Target, a polyketide cyclase from Streptomycetaceae (possibly a single domain of it): MVRYVEQVEISASPEAVWAVLTDVQGWRKWTASVELIRILPPAGGSAPSEPTRSFGVDSEAWVKQPKLPGARWRVTVFEPVSSFTWQSQVPGVRSVAAHLLYPHPRGAADPQGTQVTFELRQNGLLAPLAGLLLGRLARRYLAMEAAGLKAYCEAVAPSH

Starting nanobody: EVQLVESGGGLVQPGGSLRLSCAASGFTIEEYLMSWVRQAPGKGLEWVSYITSYSGNTNYADSVKGRFTISRDNSKNTLYLQMNSLRAEDTASYYCARLGFGKNYYDVWGQGTLVTVSS

In silico complex, binder last:
Amino acid sequence: MVRYVEQVEISASPEAVWAVLTDVQGWRKWTASVELIRILPPAGGSAPSEPTRSFGVDSEAWVKQPKLPGARWRVTVFEPVSSFTWQSQVPGVRSVAAHLLYPHPRGAADPQGTQVTFELRQNGLLAPLAGLLLGRLARRYLAMEAAGLKAYCEAVAPSH
Amino acid sequence: EVQLVESGGGLVQPGGSLRLSCAASGFTIEEYLMSWVRQAPGKGLEWVSYITSYSGNTNYADSVKGRFTISRDNSKNTLYLQMNSLRAEDTASYYCARLGFGKNYYDVWGQGTLVTVSS
Repeated sequence: MVRYVEQVEISASPEAVWAVLTDVQGWRKWTASVELIRILPPAGGSAPSEPTRSFGVDSEAWVKQPKLPGARWRVTVFEPVSSFTWQSQVPGVRSVAAHLLYPHPRGAADPQGTQVTFELRQNGLLAPLAGLLLGRLARRYLAMEAAGLKAYCEAVAPSH
Repeated sequence: EVQLVESGGGLVQPGGSLRLSCAASGFTIEEYLMSWVRQAPGKGLEWVSYITSYSGNTNYADSVKGRFTISRDNSKNTLYLQMNSLRAEDTASYYCARLGFGKNYYDVWGQGTLVTVSS
């Protein structure tokens, strides 16, 4: 198993961070580690209770990042204002990316801050090779996501 | 040319309601995070609400939560703010603003529309 972790402290409420984070098609606005995310239509046989529903468990998205092939990611955990996890399977590598929010009673004088943890785990027969070849890029992209999310959230509803 | 034009402000009594509109031209509103920001007489800017790009997730300042509703109509390229249970302290010029692509600041502002809440 190959594992990457990045944490960031954001001077914005968990609700504000969650609103930005789960607008996944908007990620390219705040991180250069993403070229495009497009939420895919439901597969048509296995649907949430509301086919026109927002992003949540079993939602799928196409994710394209610079220097990487595009990949399909499926949401496996979606706990509002707390966490979401999605996973992708390619030959020899299963990737699981988790996003965890913890309310943090520090930061600016008024609002409570949020700690966000970004975790990427890669498993499978070819995961050590992926880690060897792409591990530096994966760490860089996670850092860009963490820093970008912080800057964006703090700009849209500044705390004083 | 990129523009935002607010409308719908006016004089209203406490407890009343108003709906503000913000017509966007020169860009697609769905592609940007959009905000309402207000400025009370003699005071600084106060962020009121935003709606994110695409999924349209919303967030509100504590002072308006439960009374104000942000929304958009992508087919009309228009942002709205429904204001209910208005109070004197809601008196302000209300601006809509677009968060710039790849930027950490609002790069397009409307001219503002005045809301006065008074008996």

The site is largely helical, formed by the target's Ala16 to Lys29 stretch and the region around its Tyr152 and Val156. The binder's CDR2 lies along the former, with Ser53 and Ser55 hydrogen bonding to target Asp23. Binder Leu33 and Leu99 pack against Tyr152 and Val156, while CDR1 and CDR3 both reach target Lys29. Numbering is sequential along each chain and follows no antibody scheme. Every structure and binding effect described here is computed rather than measured. The starting nanobody is the first working design.

Gly102Tyr, in CDR3, is predicted to impair binding. The tyrosine keeps glycine's backbone hydrogen bond to target Lys29, adds one to the backbone of Arg28, and packs along the target from Lys29 to Ala32. These added contacts do not explain the loss, and glycine stays.

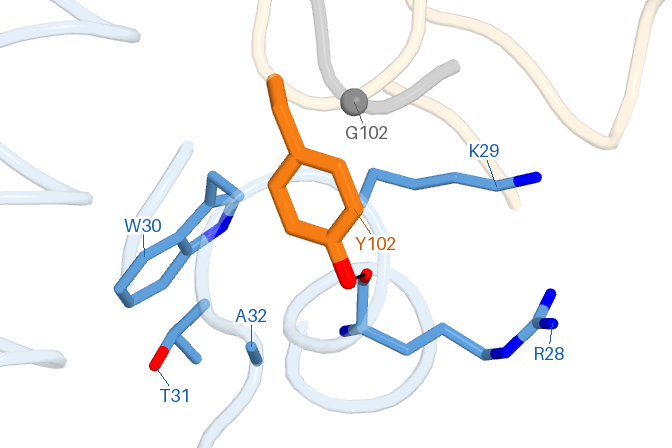
Gly102Tyr beside target Arg28 to Ala32, with the old side chain gray, the new one orange and target residues blue. These views use one predicted model apiece and draw its polar contacts as dashes; a bond that most other predictions lack is treated as absent in the text.

Tyr54Thr, in CDR2, is predicted to weaken binding sharply. The tyrosine ring rests on target Gln25 and Gly26, and with threonine the binder has no reliable placement. A glycine leaves room for a flat ring to approach the backbone, which a short, branched side chain probably cannot reach.

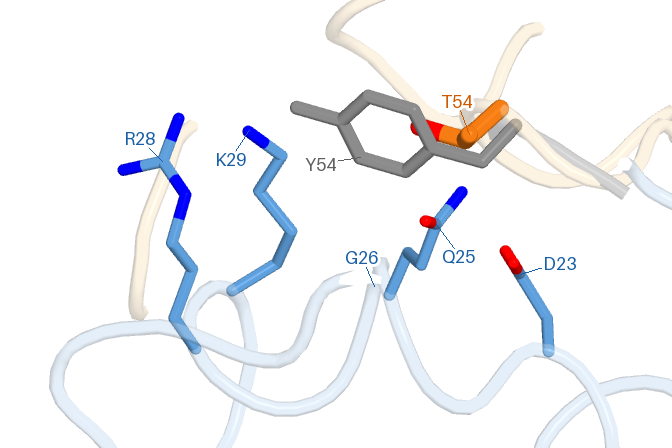
Tyr54Thr with target Asp23, Gln25, Gly26 and Lys29.

Tyr54Ser also brings a large predicted loss. Serine has no branch, yet the complex is again unresolved. The missing ring therefore seems the likelier cause in both variants, and a hydroxyl alone does not replace it.

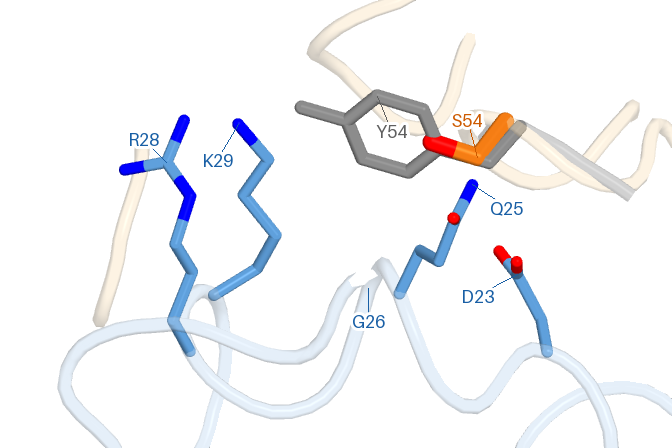
Tyr54Ser near target Gln25 and Gly26.

Leu33Ile + Phe101Trp + Gly102Tyr is predicted to destabilize the complex severely. In CDR1, Ile33 touches target Tyr152 and Val156 as leucine does. In CDR3, Trp101 keeps phenylalanine's contact with target Lys29 but loses Arg28, while Tyr102 again lies along that stretch. Binder Tyr54 gains contact with Lys29, and binder Asn104 leaves target Ala151. No single substitution can be blamed.

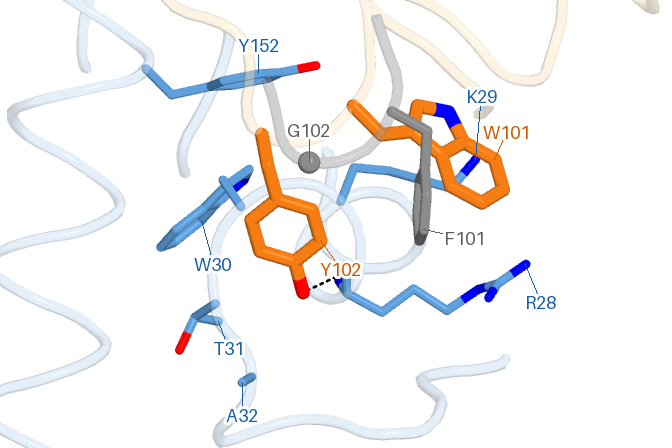
Phe101Trp and Gly102Tyr with target Arg28 to Ala32 and Tyr152.

With Tyr50His, in CDR2, binding is predicted to diminish. Histidine still packs on target Val156 but lacks tyrosine's hydrogen bond to the backbone of target Ala16. The longer side chain appears to be needed to bridge the two parts of the site.

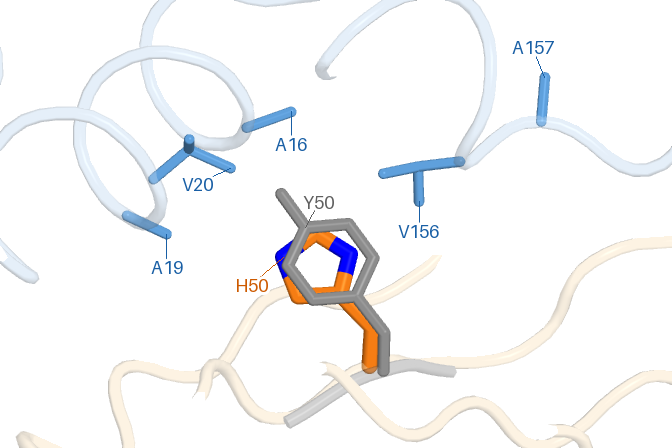
Tyr50His with target Ala16, Ala19, Val20 and Val156.

Glu30Tyr, in CDR1, is predicted to improve binding. The glutamate makes no consistent contact, and the tyrosine only grazes target Gln25. A little extra surface or the removal of a negative charge may help, though so light a touch leaves the reason uncertain. This variant becomes the working design.

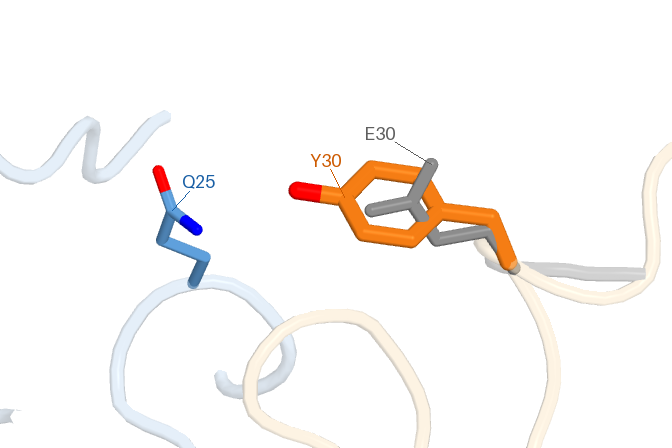
Glu30Tyr beside target Gln25.

Leu33Gly is predicted to impair binding greatly. Leucine covers target Tyr152 and Val156, and without its side chain no dependable binding position emerges. Glycine probably leaves this hydrophobic patch unfilled and may also loosen the end of CDR1.

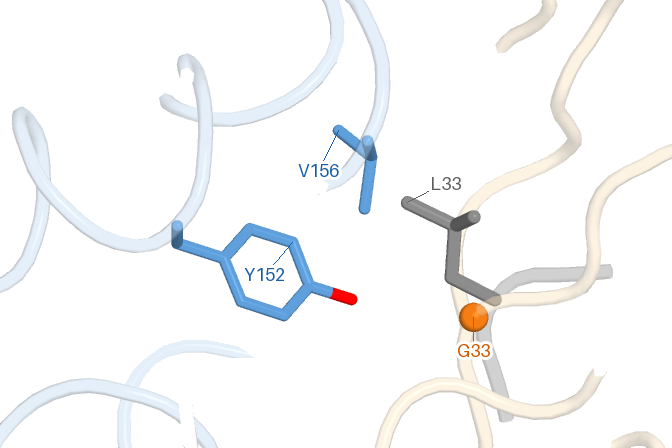
Leu33Gly opposite target Tyr152 and Val156.

For Tyr30Ser + Leu33Asn + Thr52Ile, the predicted loss is large. The complex is too uncertain to assign new contacts. The variant removes the ring near target Gln25, puts a polar amide where leucine meets Tyr152 and Val156, and drops the hydroxyl through which binder Thr52, in CDR2, bonds to target Asp23. Any of these could contribute.

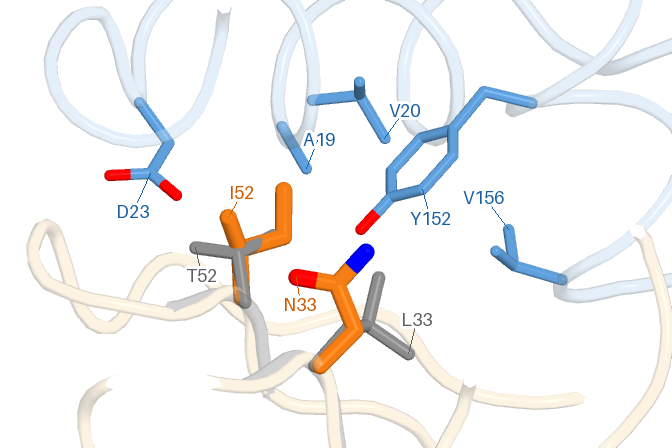
Leu33Asn and Thr52Ile laid onto the earlier design's pose, with target Ala19, Val20, Asp23, Tyr152 and Val156.

Leu33Pro is predicted to weaken binding substantially. Proline keeps the contact with target Tyr152 but loses Val156, and a new contact between binder Tyr30 and target Pro51 does not compensate. Hydrophobicity alone seems insufficient here, with leucine's reach and shape probably mattering too.

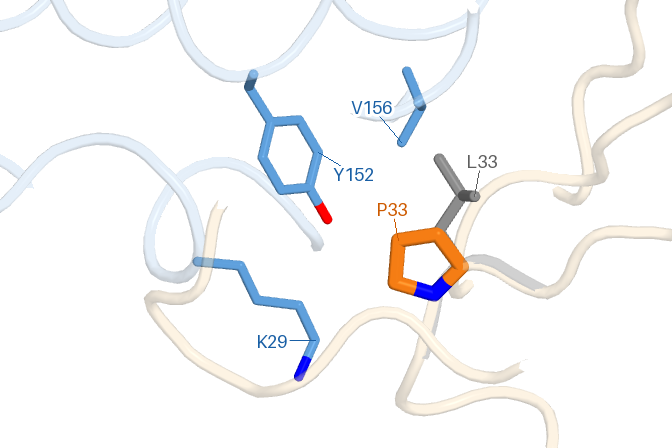
Leu33Pro with target Lys29, Tyr152 and Val156.

Glu31Leu, in CDR1, is predicted to destabilize the complex markedly. The glutamate's backbone hydrogen bonds to target Lys29, whereas leucine makes no lasting contact and the binder sits differently. Since the lost bond belongs to the backbone, the side chain may act indirectly, through loop shape or charge attraction to the lysine.

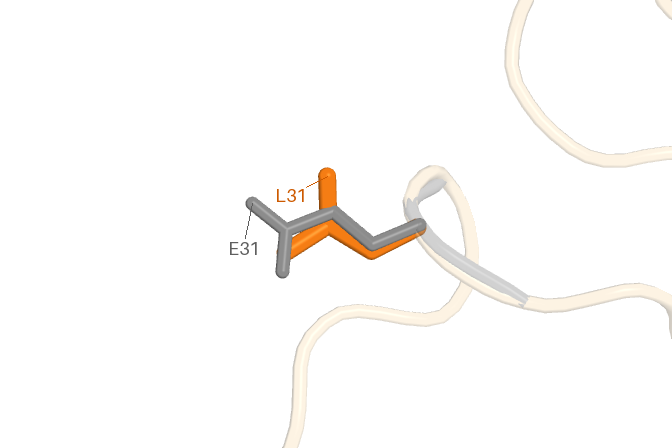
Glu31Leu, with the old binder laid onto the new pose and no target residue close enough to draw.

Tyr32Gly, also in CDR1, gives a large predicted loss. The tyrosine merely brushes target Lys29, yet its removal leaves the binder without a settled position. That contact hardly accounts for the effect, so the ring may instead support the binder's own loops.

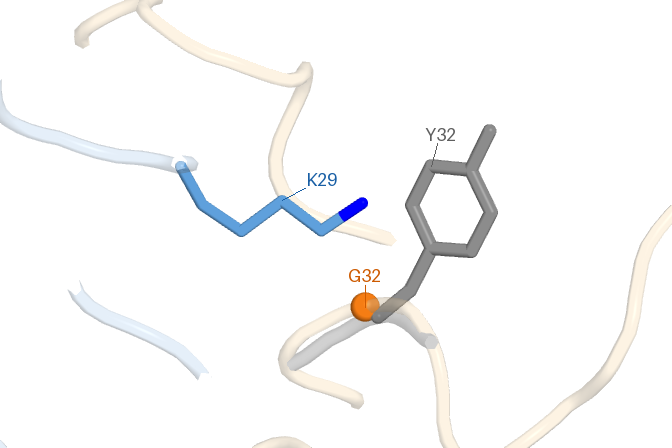
Tyr32Gly near target Lys29.

Thr52Ser + Tyr54Ile + Gly102Ala is predicted to diminish binding drastically. No trustworthy arrangement replaces the old one, in which binder Thr52 meets target Ala19 and Asp23, Tyr54 covers Gln25 and Gly26, and Gly102 skims Lys29. The result fits the earlier losses on removing the Tyr54 ring, but the three effects cannot be separated.

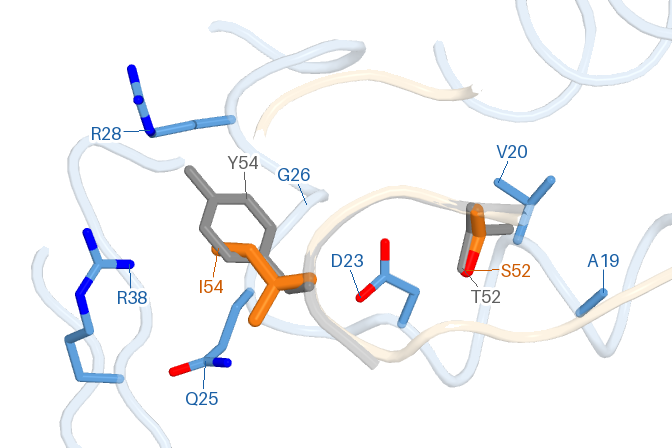
Thr52Ser and Tyr54Ile laid onto the earlier design's pose, with target Ala19, Val20, Asp23, Gln25 and Gly26.

Tyr106Arg, in CDR3, is predicted to strengthen binding. The tyrosine packs on target Val156 and bonds to its backbone, while arginine has no persistent target contact. Elsewhere, binder Phe101 moves from target Arg28 and Lys29 to Trp30 and Ala151, binder Tyr50 gains Ala19, and binder Asn104 loses Ala155. The benefit may come from this resettling of CDR3. Arg106 joins Tyr30 in the working design.

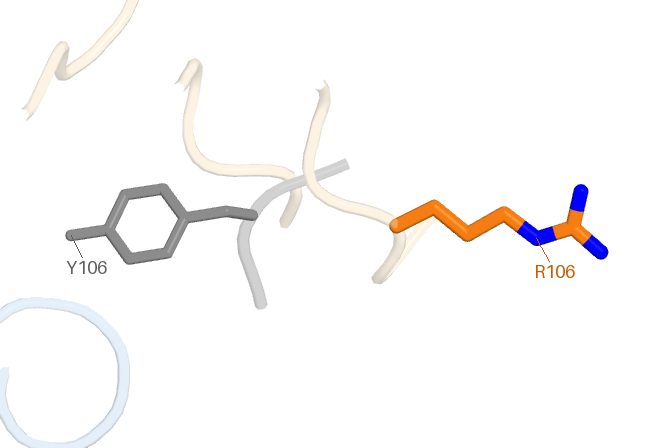
Tyr106Arg, with the old binder laid onto the new pose and no target residue within drawing range.

Gly102Tyr, on this new background, is predicted to leave binding about the same. Glycine now has no stable contact, whereas tyrosine restores the backbone hydrogen bond to target Lys29 and packs on Trp30 and Ala32. However, binder Phe101 gives up target Trp30 and Ala151 for Lys29, and framework Trp47 loses a hydrogen bond to target Val156. Gains and losses may cancel, and the working design keeps glycine.

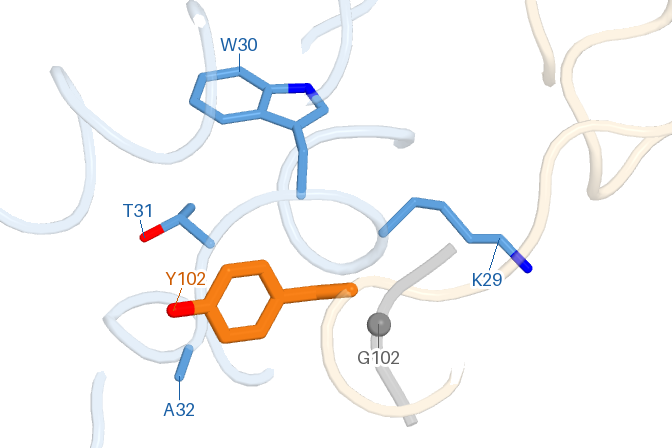
Gly102Tyr along target Lys29, Trp30, Thr31 and Ala32.

Thr52Arg is predicted to impair binding heavily. Threonine fits against target Ala19 and Asp23, and with arginine no credible complex forms in the model. Although its charge complements the aspartate, arginine is probably too long for this close-fitting spot.

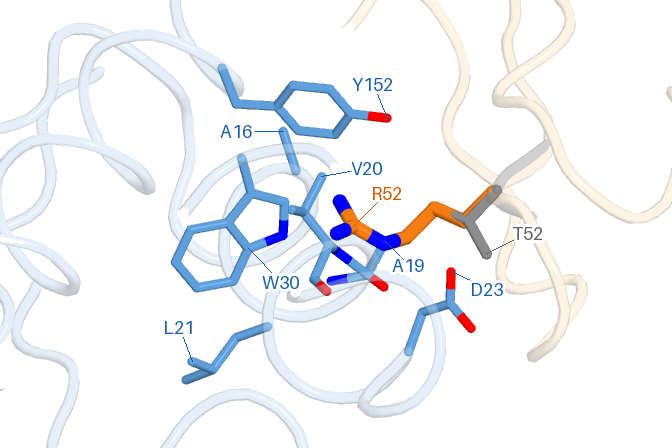
Thr52Arg laid onto the earlier design's pose, with target Ala19, Val20 and Asp23.

With Ser53His, in CDR2, the predicted loss is steep. Histidine retains serine's hydrogen bonding to target Asp23, adds a bond to Tyr152, and packs on Gly26, Lys29 and Tyr152. The contacts give no clear explanation, though crowding or burial of the polar ring could cost more than they return.

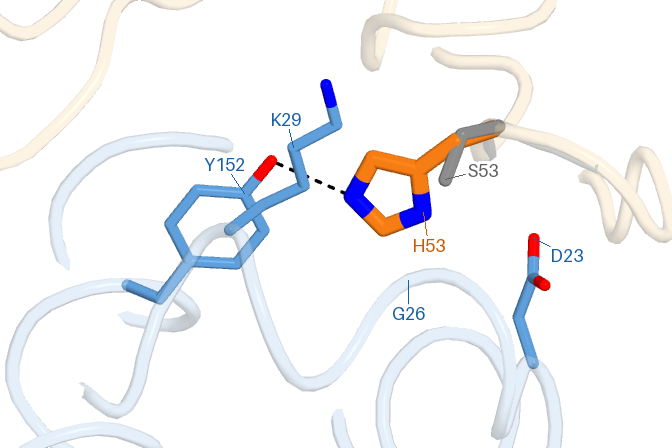
Ser53His among target Asp23, Gly26, Lys29 and Tyr152.

Phe101Pro + Gly102Tyr + Lys103Tyr, all in CDR3, is predicted to boost binding. Proline packs on target Lys29, giving up phenylalanine's contacts with Trp30, Ala151 and Tyr152. Tyr102 forms the backbone hydrogen bond to Lys29 and covers target Trp30, Thr31 and Ala32. Tyr103 lightly touches target Arg28, where the lysine had no regular contact. Since Gly102Tyr alone is neutral on this background, the gain seems to need one or both neighboring substitutions. Proline may stiffen the loop and make room for the tyrosine, but no variant isolates it. All three are carried forward.

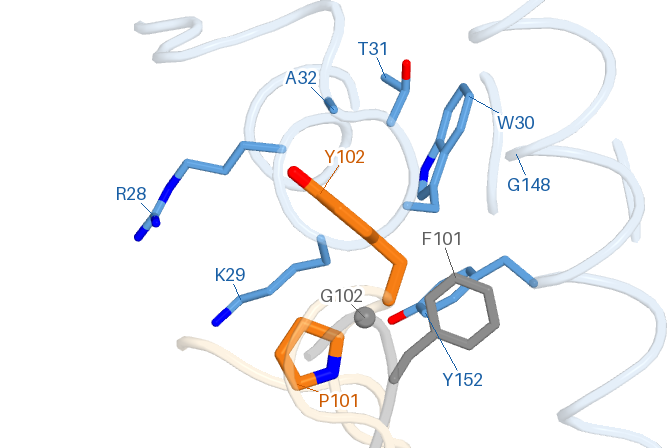
Phe101Pro and Gly102Tyr with target Arg28 to Ala32 and Tyr152.

The best design overall is Glu30Tyr + Phe101Pro + Gly102Tyr + Lys103Tyr + Tyr106Arg. Its interface is confidently modelled, and it shows a large predicted gain over the start.

Final nanobody: EVQLVESGGGLVQPGGSLRLSCAASGFTIYEYLMSWVRQAPGKGLEWVSYITSYSGNTNYADSVKGRFTISRDNSKNTLYLQMNSLRAEDTASYYCARLGPYYNYRDVWGQGTLVTVSS

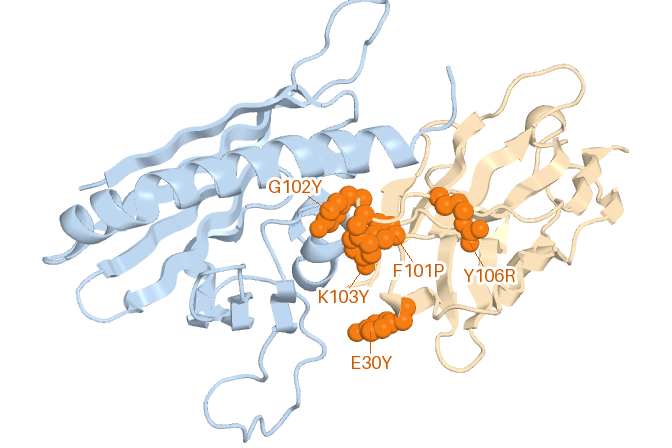
The whole final complex, with the target pale blue, the binder pale orange and side chains that differ from the start as orange spheres.

Against this target, the predictions favor keeping CDR2 intact. That means small hydroxyl side chains at binder positions 52, 53 and 55 around target Asp23, a flat ring at 54 over Gln25 and Gly26, and a tyrosine at 50 spanning Ala16 and Val156. The target's Tyr152 and Val156 patch is covered by binder Leu33 and Leu99, although only the former is varied here. Binder Glu31 and Tyr32 are worth retaining despite their modest contacts.

The predicted gains come from tyrosine at binder position 30, arginine at 106, and Pro101, Tyr102 and Tyr103 taken together along target Arg28 to Ala32. The predictions argue against bulk at 52 or 53, shorter side chains at 32, 33, 50 or 54, and leucine at 31. They also caution against choosing a substitution for its extra contacts alone, since Ser53His and Gly102Tyr each add contacts without a predicted gain of their own.